# Reshaping a minibinder against a DinB-like protein

The target is a DinB-like domain-containing protein from an unclassified Geomicrobium, and its sequence here may cover just one domain.

Target sequence: MQHDAFINDEVTQLCRLNDTTLTAPIAPEKWSIKEIIGHMYYWDGYLCEHVLPYIEESVSLPEFPSHDEFNQKAMEKIQRRSPKEVLQQFLRQRRKLITAFSKHPDSLVFTIREGLEDVPYTIQQLRHDFLEHDEHHLLQIRQFLSDRSVDSPNS

Starting minibinder, 78 residues: MEEMREIVRRMSREELRELLYLLRRKMRELGIDDPELKEKAYRLARFLILSGSPAPEKIAEHYEDLEEIMERIVEAAR

In silico complex, binder last:
């Protein structure tokens, strides 16, 4: 709850931005805020649908899908959705993810296939790794918004 | 070990995966059972699970762990 709360709080604040800001690429050839949050939304869905329900002590899970292919499909799926719809979908999905993680003890050990090997994880490590990935994306969004506000002498 | 860092920096994700697998196999063959060192090797593998195409600066965050693993393998092989 608290660990994920800052991400949901920040995305809730992003919902207050106008659609033009939410759909502008954060840098040339990069995703927009809508696309970044949509990307996170679909990966949260993958964890909820294909990973967390199947975790048991010492269970081995299949390798994650190709990042490039999965992300391309996610972009196609959100293409016609408004940015605020995408952000709201993420907020609901993230609450489901928090619940799904809470069904397992933090110390539960399982493995995920990576190439030629099964790599050990705990629930805590999986959650932390996804949180770190989310924080990286939020840092990029903050930088983008900061850069836009520097050119605006309002206040 | 600046040469190792330059070689690793240029590796593809697949090449890094192969390297990390071989290092863990070598640790096993040499009887290196230090749990702290084994965890460092698994942290590298978990990094690759989440990385589609790791940026050089993200790889660089792991150089010290990689170097420590390699040094311990070299020492054990003597």
């Amino acid at each position: 709850m608290q660990h994920d709360a800052f991400i949901n709080d920040e995305v809730t604040q992003l919902c207050r931005l106008n659609d033009t800001t939410l759909t502008a690429p954060i840098a040339p050839e990069k995703w927009s805020i809508k696309e970044i949050i949509g990307h996170m939304y679909y990966w949260d869905g993958y964890l909820c649908e294909h990973v967390l329900p199947y975790i048991e002590e010492s269970v081995s899970l299949p390798e994650f899908p190709s990042h490039d292919e999965f992300n391309q499909k996610a972009m196609e799926k959100i293409q016609r959705r408004s940015p605020k719809e995408v952000l709201q979908q993420f907020l609901r999905q993230r609450r489901k993810l928090i619940t799904a993680f809470s069904k397992h003890p933090d110390s539960l050990v399982f493995t995920i296939r990576e190439g030629l090997e099964d790599v050990p994880y705990t629930i805590q490590q999986l959650r932390h790794d996804f949180l770190e990935h989310d924080e990286h994306h939020l840092l990029q969004i903050r930088q983008f918004l900061s850069d836009r506000s520097v050119d605006s002498p309002n206040s | 070990m600046e040469e190792m860092r330059e070689i690793v920096r240029r590796m593809s994700r697949e090449e890094l995966r192969e390297l990390l697998y071989l290092l863990r196999r070598k640790m096993r063959e040499l009887g290196i059972d230090d749990p702290e060192l084994k965890e460092k090797a698994y942290r590298l593998a978990r990094f690759l699970i989440l990385s589609g195409s790791p940026a050089p600066e993200k790889i660089a965050e792991h150089y010290e762990d990689l170097e420590e693993i390699m040094e311990r393998i070299v020492e054990a092989a003597r």

The target's site combines a strand-and-loop stretch from I112 to Y121, a helical face from Q125 to Q140, and a patch formed by E63, F64, H67 and D68. The binder initially meets it with its second and third helices. All structures and binding outcomes here are computational estimates, and none has been measured. Each variant is made from the working design, the best so far, and compared with it.

## Along the strands and loop

The first swap is Y42→F, in binder helix 3, where the tyrosine rests against target P120. The predicted verdict is neutral. Phenylalanine keeps that contact, suggesting that the hydroxyl adds little. The working design keeps Y42.

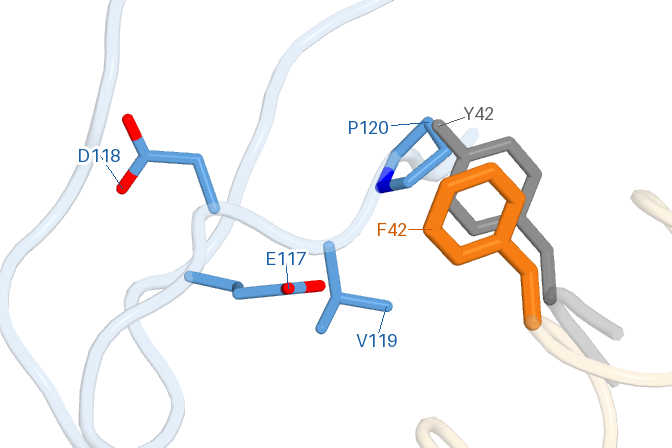
Y42→F near target V119 and P120, with the old side chain gray, the new one orange and target residues blue. Each close-up shows one of several predicted models, with close polar atoms joined by dashes; some don't hold up in repeat predictions, and the text doesn't count them.

Y21→E replaces a helix 2 ring lying against target L116 and E117. If you make this swap, predicted binding goes up. The glutamate only grazes target G115 and L116, so the contacts do not explain the gain. E21 is carried forward.

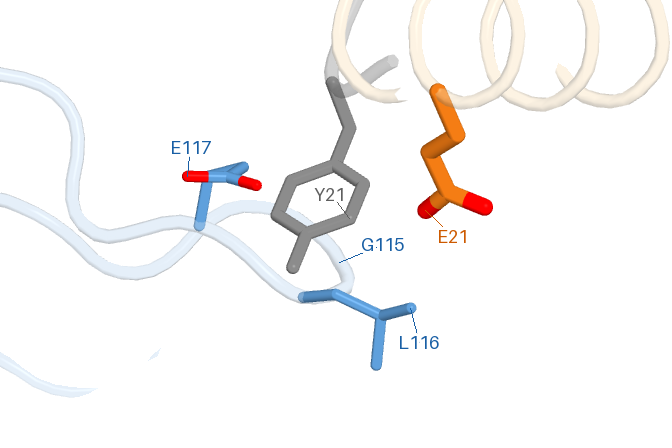
Y21→E beside target G115, L116 and E117.

## Helix 3 and its neighbors

L50→E comes with E61→V. Binder L50 presses against target D129 and F130, while E61, in helix 4, sits near the like charge of target E132. Compared with the working design, this variant shows a large loss of predicted affinity. No reliable pose emerges. Putting an acid beside D129 and an aromatic ring is a plausible cause, though the swaps are not separated. Neither is kept.

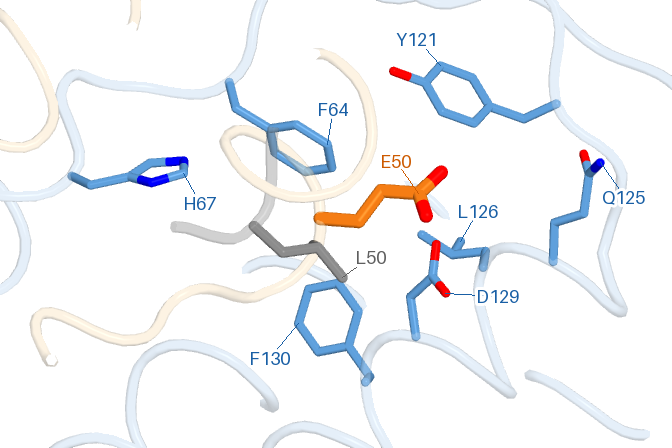
L50→E among target residues including F64, D129 and F130.

Next are R46→A and L48→Q. Binder R46 hydrogen-bonds to the backbone of target P120 and lies against Y121, whereas L48 just brushes target H67 and E114. In the model, this looks like a far worse binder, and it is dropped. Its placement is uncertain. Alanine cannot supply arginine's reach or hydrogen bond, but glutamine may share the blame.

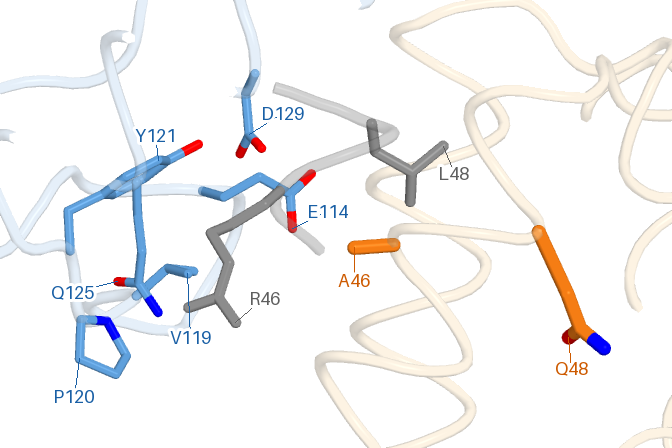
R46→A and L48→Q overlaid on the working design's pose, with target E114, P120, Y121 and D129.

S51→W enlarges a helix 3 residue that has only glancing contact with target H67. The swap is classed as affinity-enhancing in the prediction. Tryptophan settles against target H133 and H136, and binder L50 also gains contact with H133. The broad indole probably covers histidine surface that serine cannot reach. W51 joins the working design.

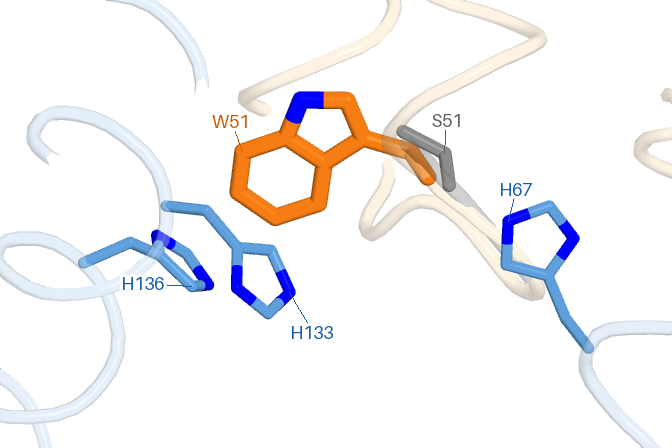
S51→W with target H67, H133 and H136.

## Around target E114

L48→Y changes the leucine that skims target H67 and E114. Placed in the working design, it shifts predicted binding unfavorably. Tyrosine packs against E114, but binder K58 loses contact with target H136. The large ring may nudge the binder out of position. L48 stays.

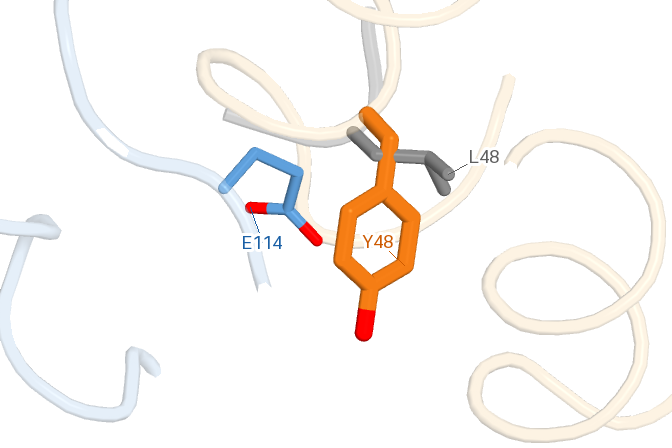
L48→Y beside target E114.

R13→K is paired with I49→V. Binder R13, in helix 2, forms a salt bridge with target E114. I49 nestles among target F64, I112, E114, V119 and Y121, and its backbone hydrogen-bonds to H67. The computed verdict is a large loss. Lysine gives up the salt bridge for a hydrogen bond to H67. Valine keeps all of isoleucine's partners, and binder L48 and L50 gain contacts with target E114 and H67, respectively. The missing bridge or looser packing by valine could be responsible. Both swaps are discarded.

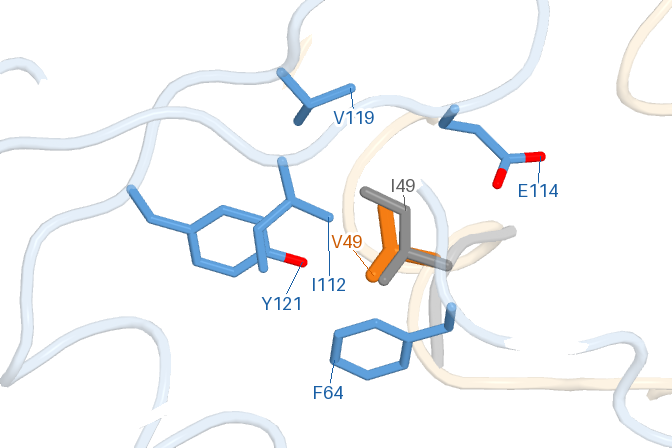
I49→V among target F64, I112, E114, V119 and Y121.

L48→H revisits the leucine at the edge of target H67 and E114. With this swap, predicted binding stays about where it is. Histidine packs against E114 and hydrogen-bonds to it, and new polar contacts appear elsewhere, including a salt bridge from binder R46 to target D129. However, binder R17 loses its bridges to target E63 and E114, so gains and losses may cancel. The working design is unchanged.

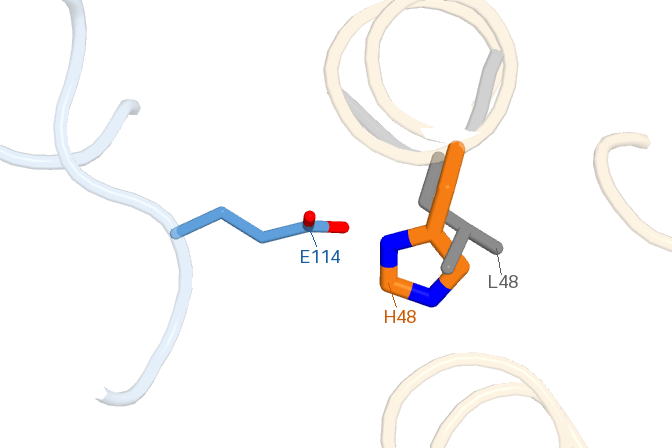
L48→H beside target E114.

## Across the helical face and the strands

I7→E in helix 1 accompanies P54→E in helix 4. Neither original residue touches the target steadily. Relative to the working design, the variant shows a gain in predicted affinity. E7 still makes no lasting contact, while E54 hydrogen-bonds to target H136. Elsewhere, binder E21 bonds to the backbone of target L116 and binder E39 to target Q125, although some packing is lost. A carboxylate suits a histidine partner, making E54 the likelier contributor, but neither swap is tested alone. Both are carried forward.

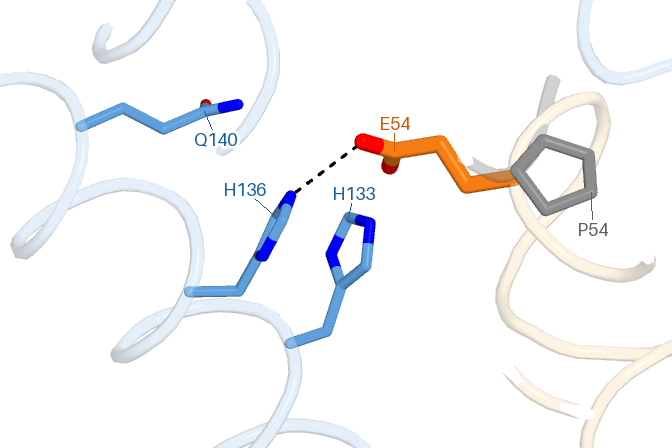
P54→E with target H133, H136 and Q140.

R13→K now comes with L48→S. Both original residues meet target E114, the arginine through a salt bridge and the leucine by packing. The variant looks like a much weaker binder in the prediction and is set aside. Serine hydrogen-bonds to E114, but lysine only grazes target D68, and binder R17 loses its own bridge to E114. Both variants with K13 fare badly, which hints that arginine matters here without isolating its effect.

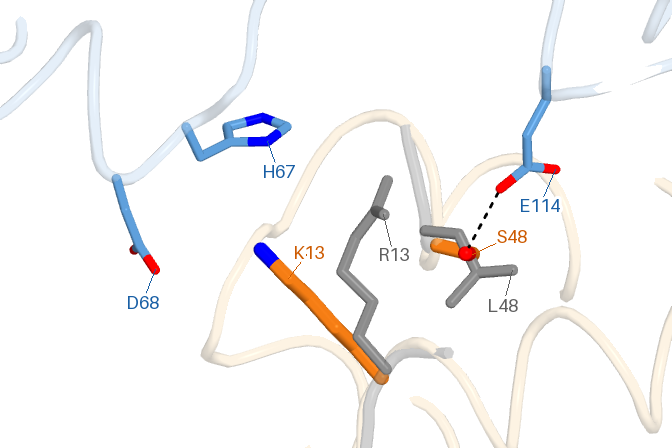
L48→S and R13→K with target H67, D68 and E114.

E39→Y replaces the helix 3 glutamate that hydrogen-bonds to target Q125. Its computed classification is strongly affinity-reducing. Tyrosine lies against target Y121 and Q125, but the hydrogen bond disappears, as does binder L48's packing on target E114. The position seems to prefer a polar partner for Q125 over added bulk. E39 stays.

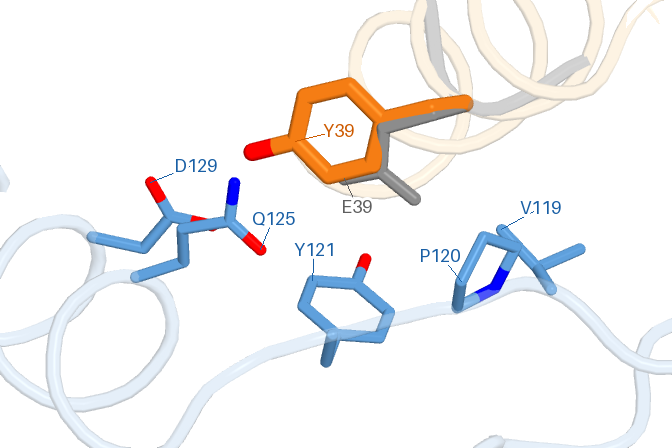
E39→Y near target Y121 and Q125, with the earlier binder overlaid on the variant's pose.

## The pocket by target Y121, D129 and F130

R46→N shortens a side chain that bonds to the backbone of target P120, lies along Y121 and now forms a salt bridge with D129. In the working design, this swap moves predicted binding sharply down. Asparagine packs against Y121 and hydrogen-bonds to it, but loses both other links. Arginine's length and charge are probably what let it span all three partners, and it is retained.

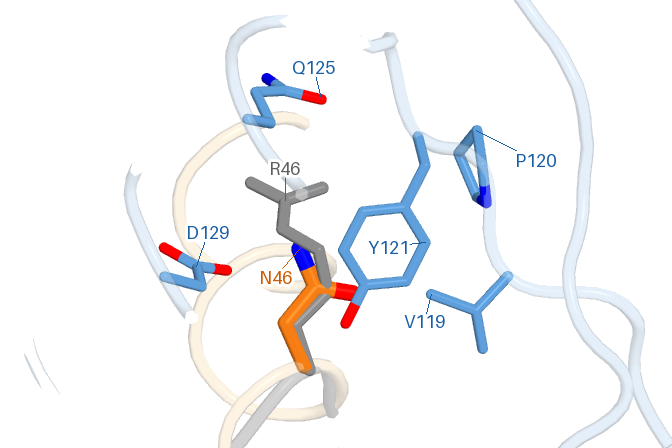
R46→N with target P120, Y121 and D129.

L50→D changes only the leucine seated against target D129 and F130. The predicted verdict is a large loss. The model finds no dependable pose. As with the earlier glutamate, a carboxylate here would probably be repelled by D129 and costly to bury against F130. The swap is dropped.

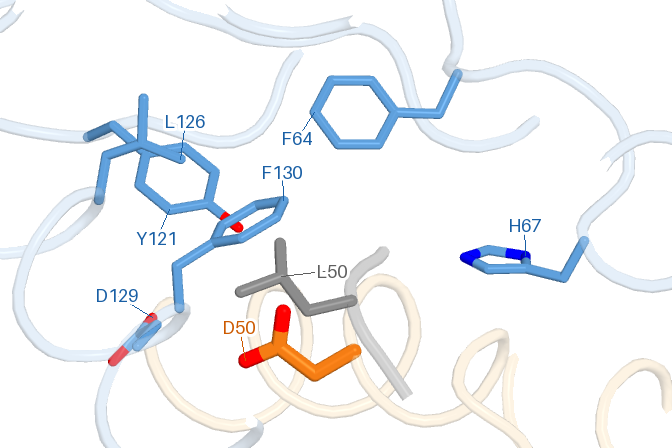
L50→D overlaid on the working design's pose, near target F64, D129 and F130.

Y42→Q and A45→V alter helix 3 residues that rest on target P120 and V119, respectively. If you make both, predicted binding goes down. Glutamine still meets P120, and valine touches target E114 as well as V119, but binder E39 and R46 lose their hydrogen bonds to target Q125 and P120. Either the missing ring or the added bulk could shift the helix. Neither swap is kept.

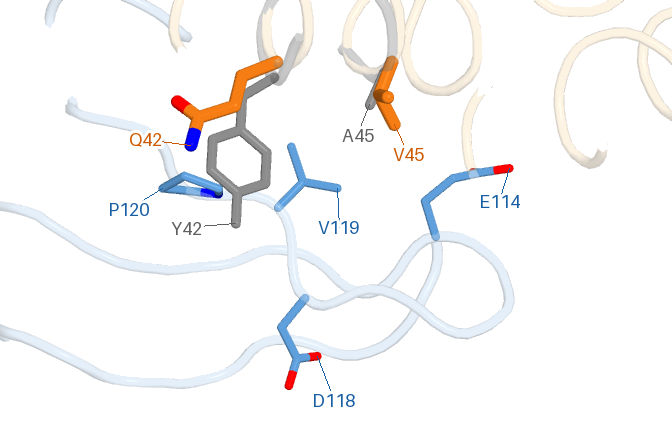
Y42→Q and A45→V with target E114, V119 and P120.

R46→S is combined with G52→L. The arginine engages target P120, Y121 and D129, while the glycine, in the loop after helix 3, hardly reaches target H67. Against the working design, the pair shows a steep fall in predicted affinity and is discarded. No convincing pose forms. This fits the other replacements of R46, though leucine could also strain the loop.

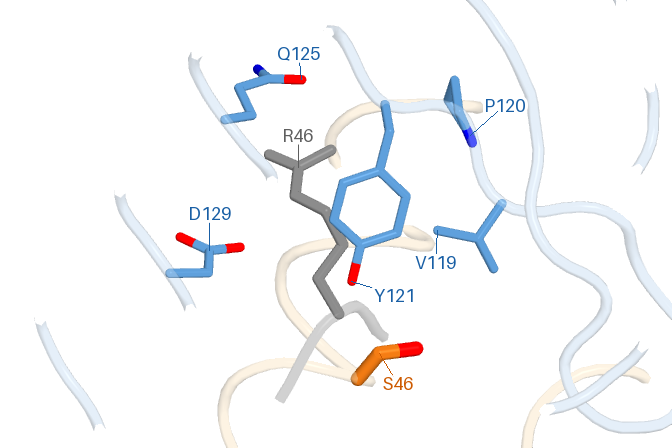
R46→S overlaid on the working design's pose, with target P120, Y121 and D129.

R24→L comes with L50→V. Binder R24, in helix 2, forms a salt bridge with target E117, and L50 sits against target D129 and F130. This variant looks like a better binder in the model. L24 packs against E117, while V50 keeps both of leucine's partners and adds target H133. Valine preserves the nonpolar character that both acidic replacements remove, which may be why it fits. The gain cannot be assigned to either swap alone, and both are kept.

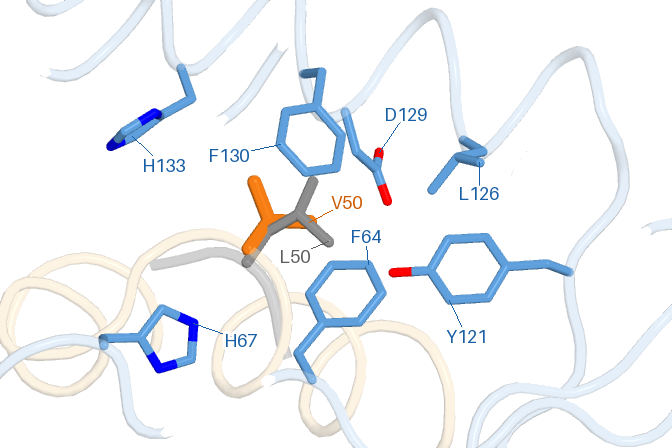
L50→V among target residues including D129, F130 and H133.

## The resulting design

That last variant is the best overall, carrying I7→E, Y21→E, R24→L, L50→V, S51→W and P54→E. It is predicted to bind far better than the starting design, with a confidently modelled interface.

Final sequence: MEEMREEVRRMSREELRELLELLLRKMRELGIDDPELKEKAYRLARFLIVWGSEAPEKIAEHYEDLEEIMERIVEAAR

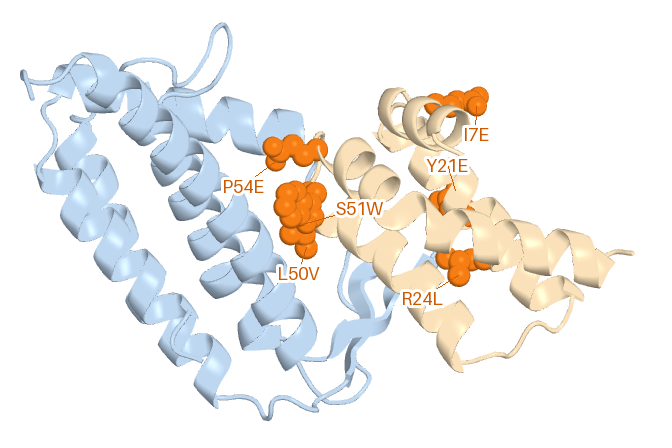
The final complex, with the target pale blue, the binder pale orange and side chains that differ from the start as orange spheres.

## What the target wants

The predictions favor a nonpolar center on binder helix 3, with I49 among target F64, I112 and V119, and leucine or valine at position 50 against target F130. Beside it, they favor a long, positive R46 reaching target P120, Y121 and D129, and a hydrogen-bonding E39 facing target Q125.

The target's H133 and H136 suit a broad aromatic at binder position 51 and, less certainly, a glutamate at 54. Its acidic rim pairs with basic residues: in the final model, binder R13 and R17 meet target E114, R28 meets E117, and K58 meets E132. Glutamate is preferred to tyrosine at binder position 21, either phenylalanine or tyrosine serves at 42, and leucine or histidine at 48.

The predictions disfavor acids at position 50, short replacements for R46, and tyrosine at 39 or 48. Lysine at 13, valine at 49 and the combination of Q42 with V45 also warrant caution, though that evidence comes only from paired swaps.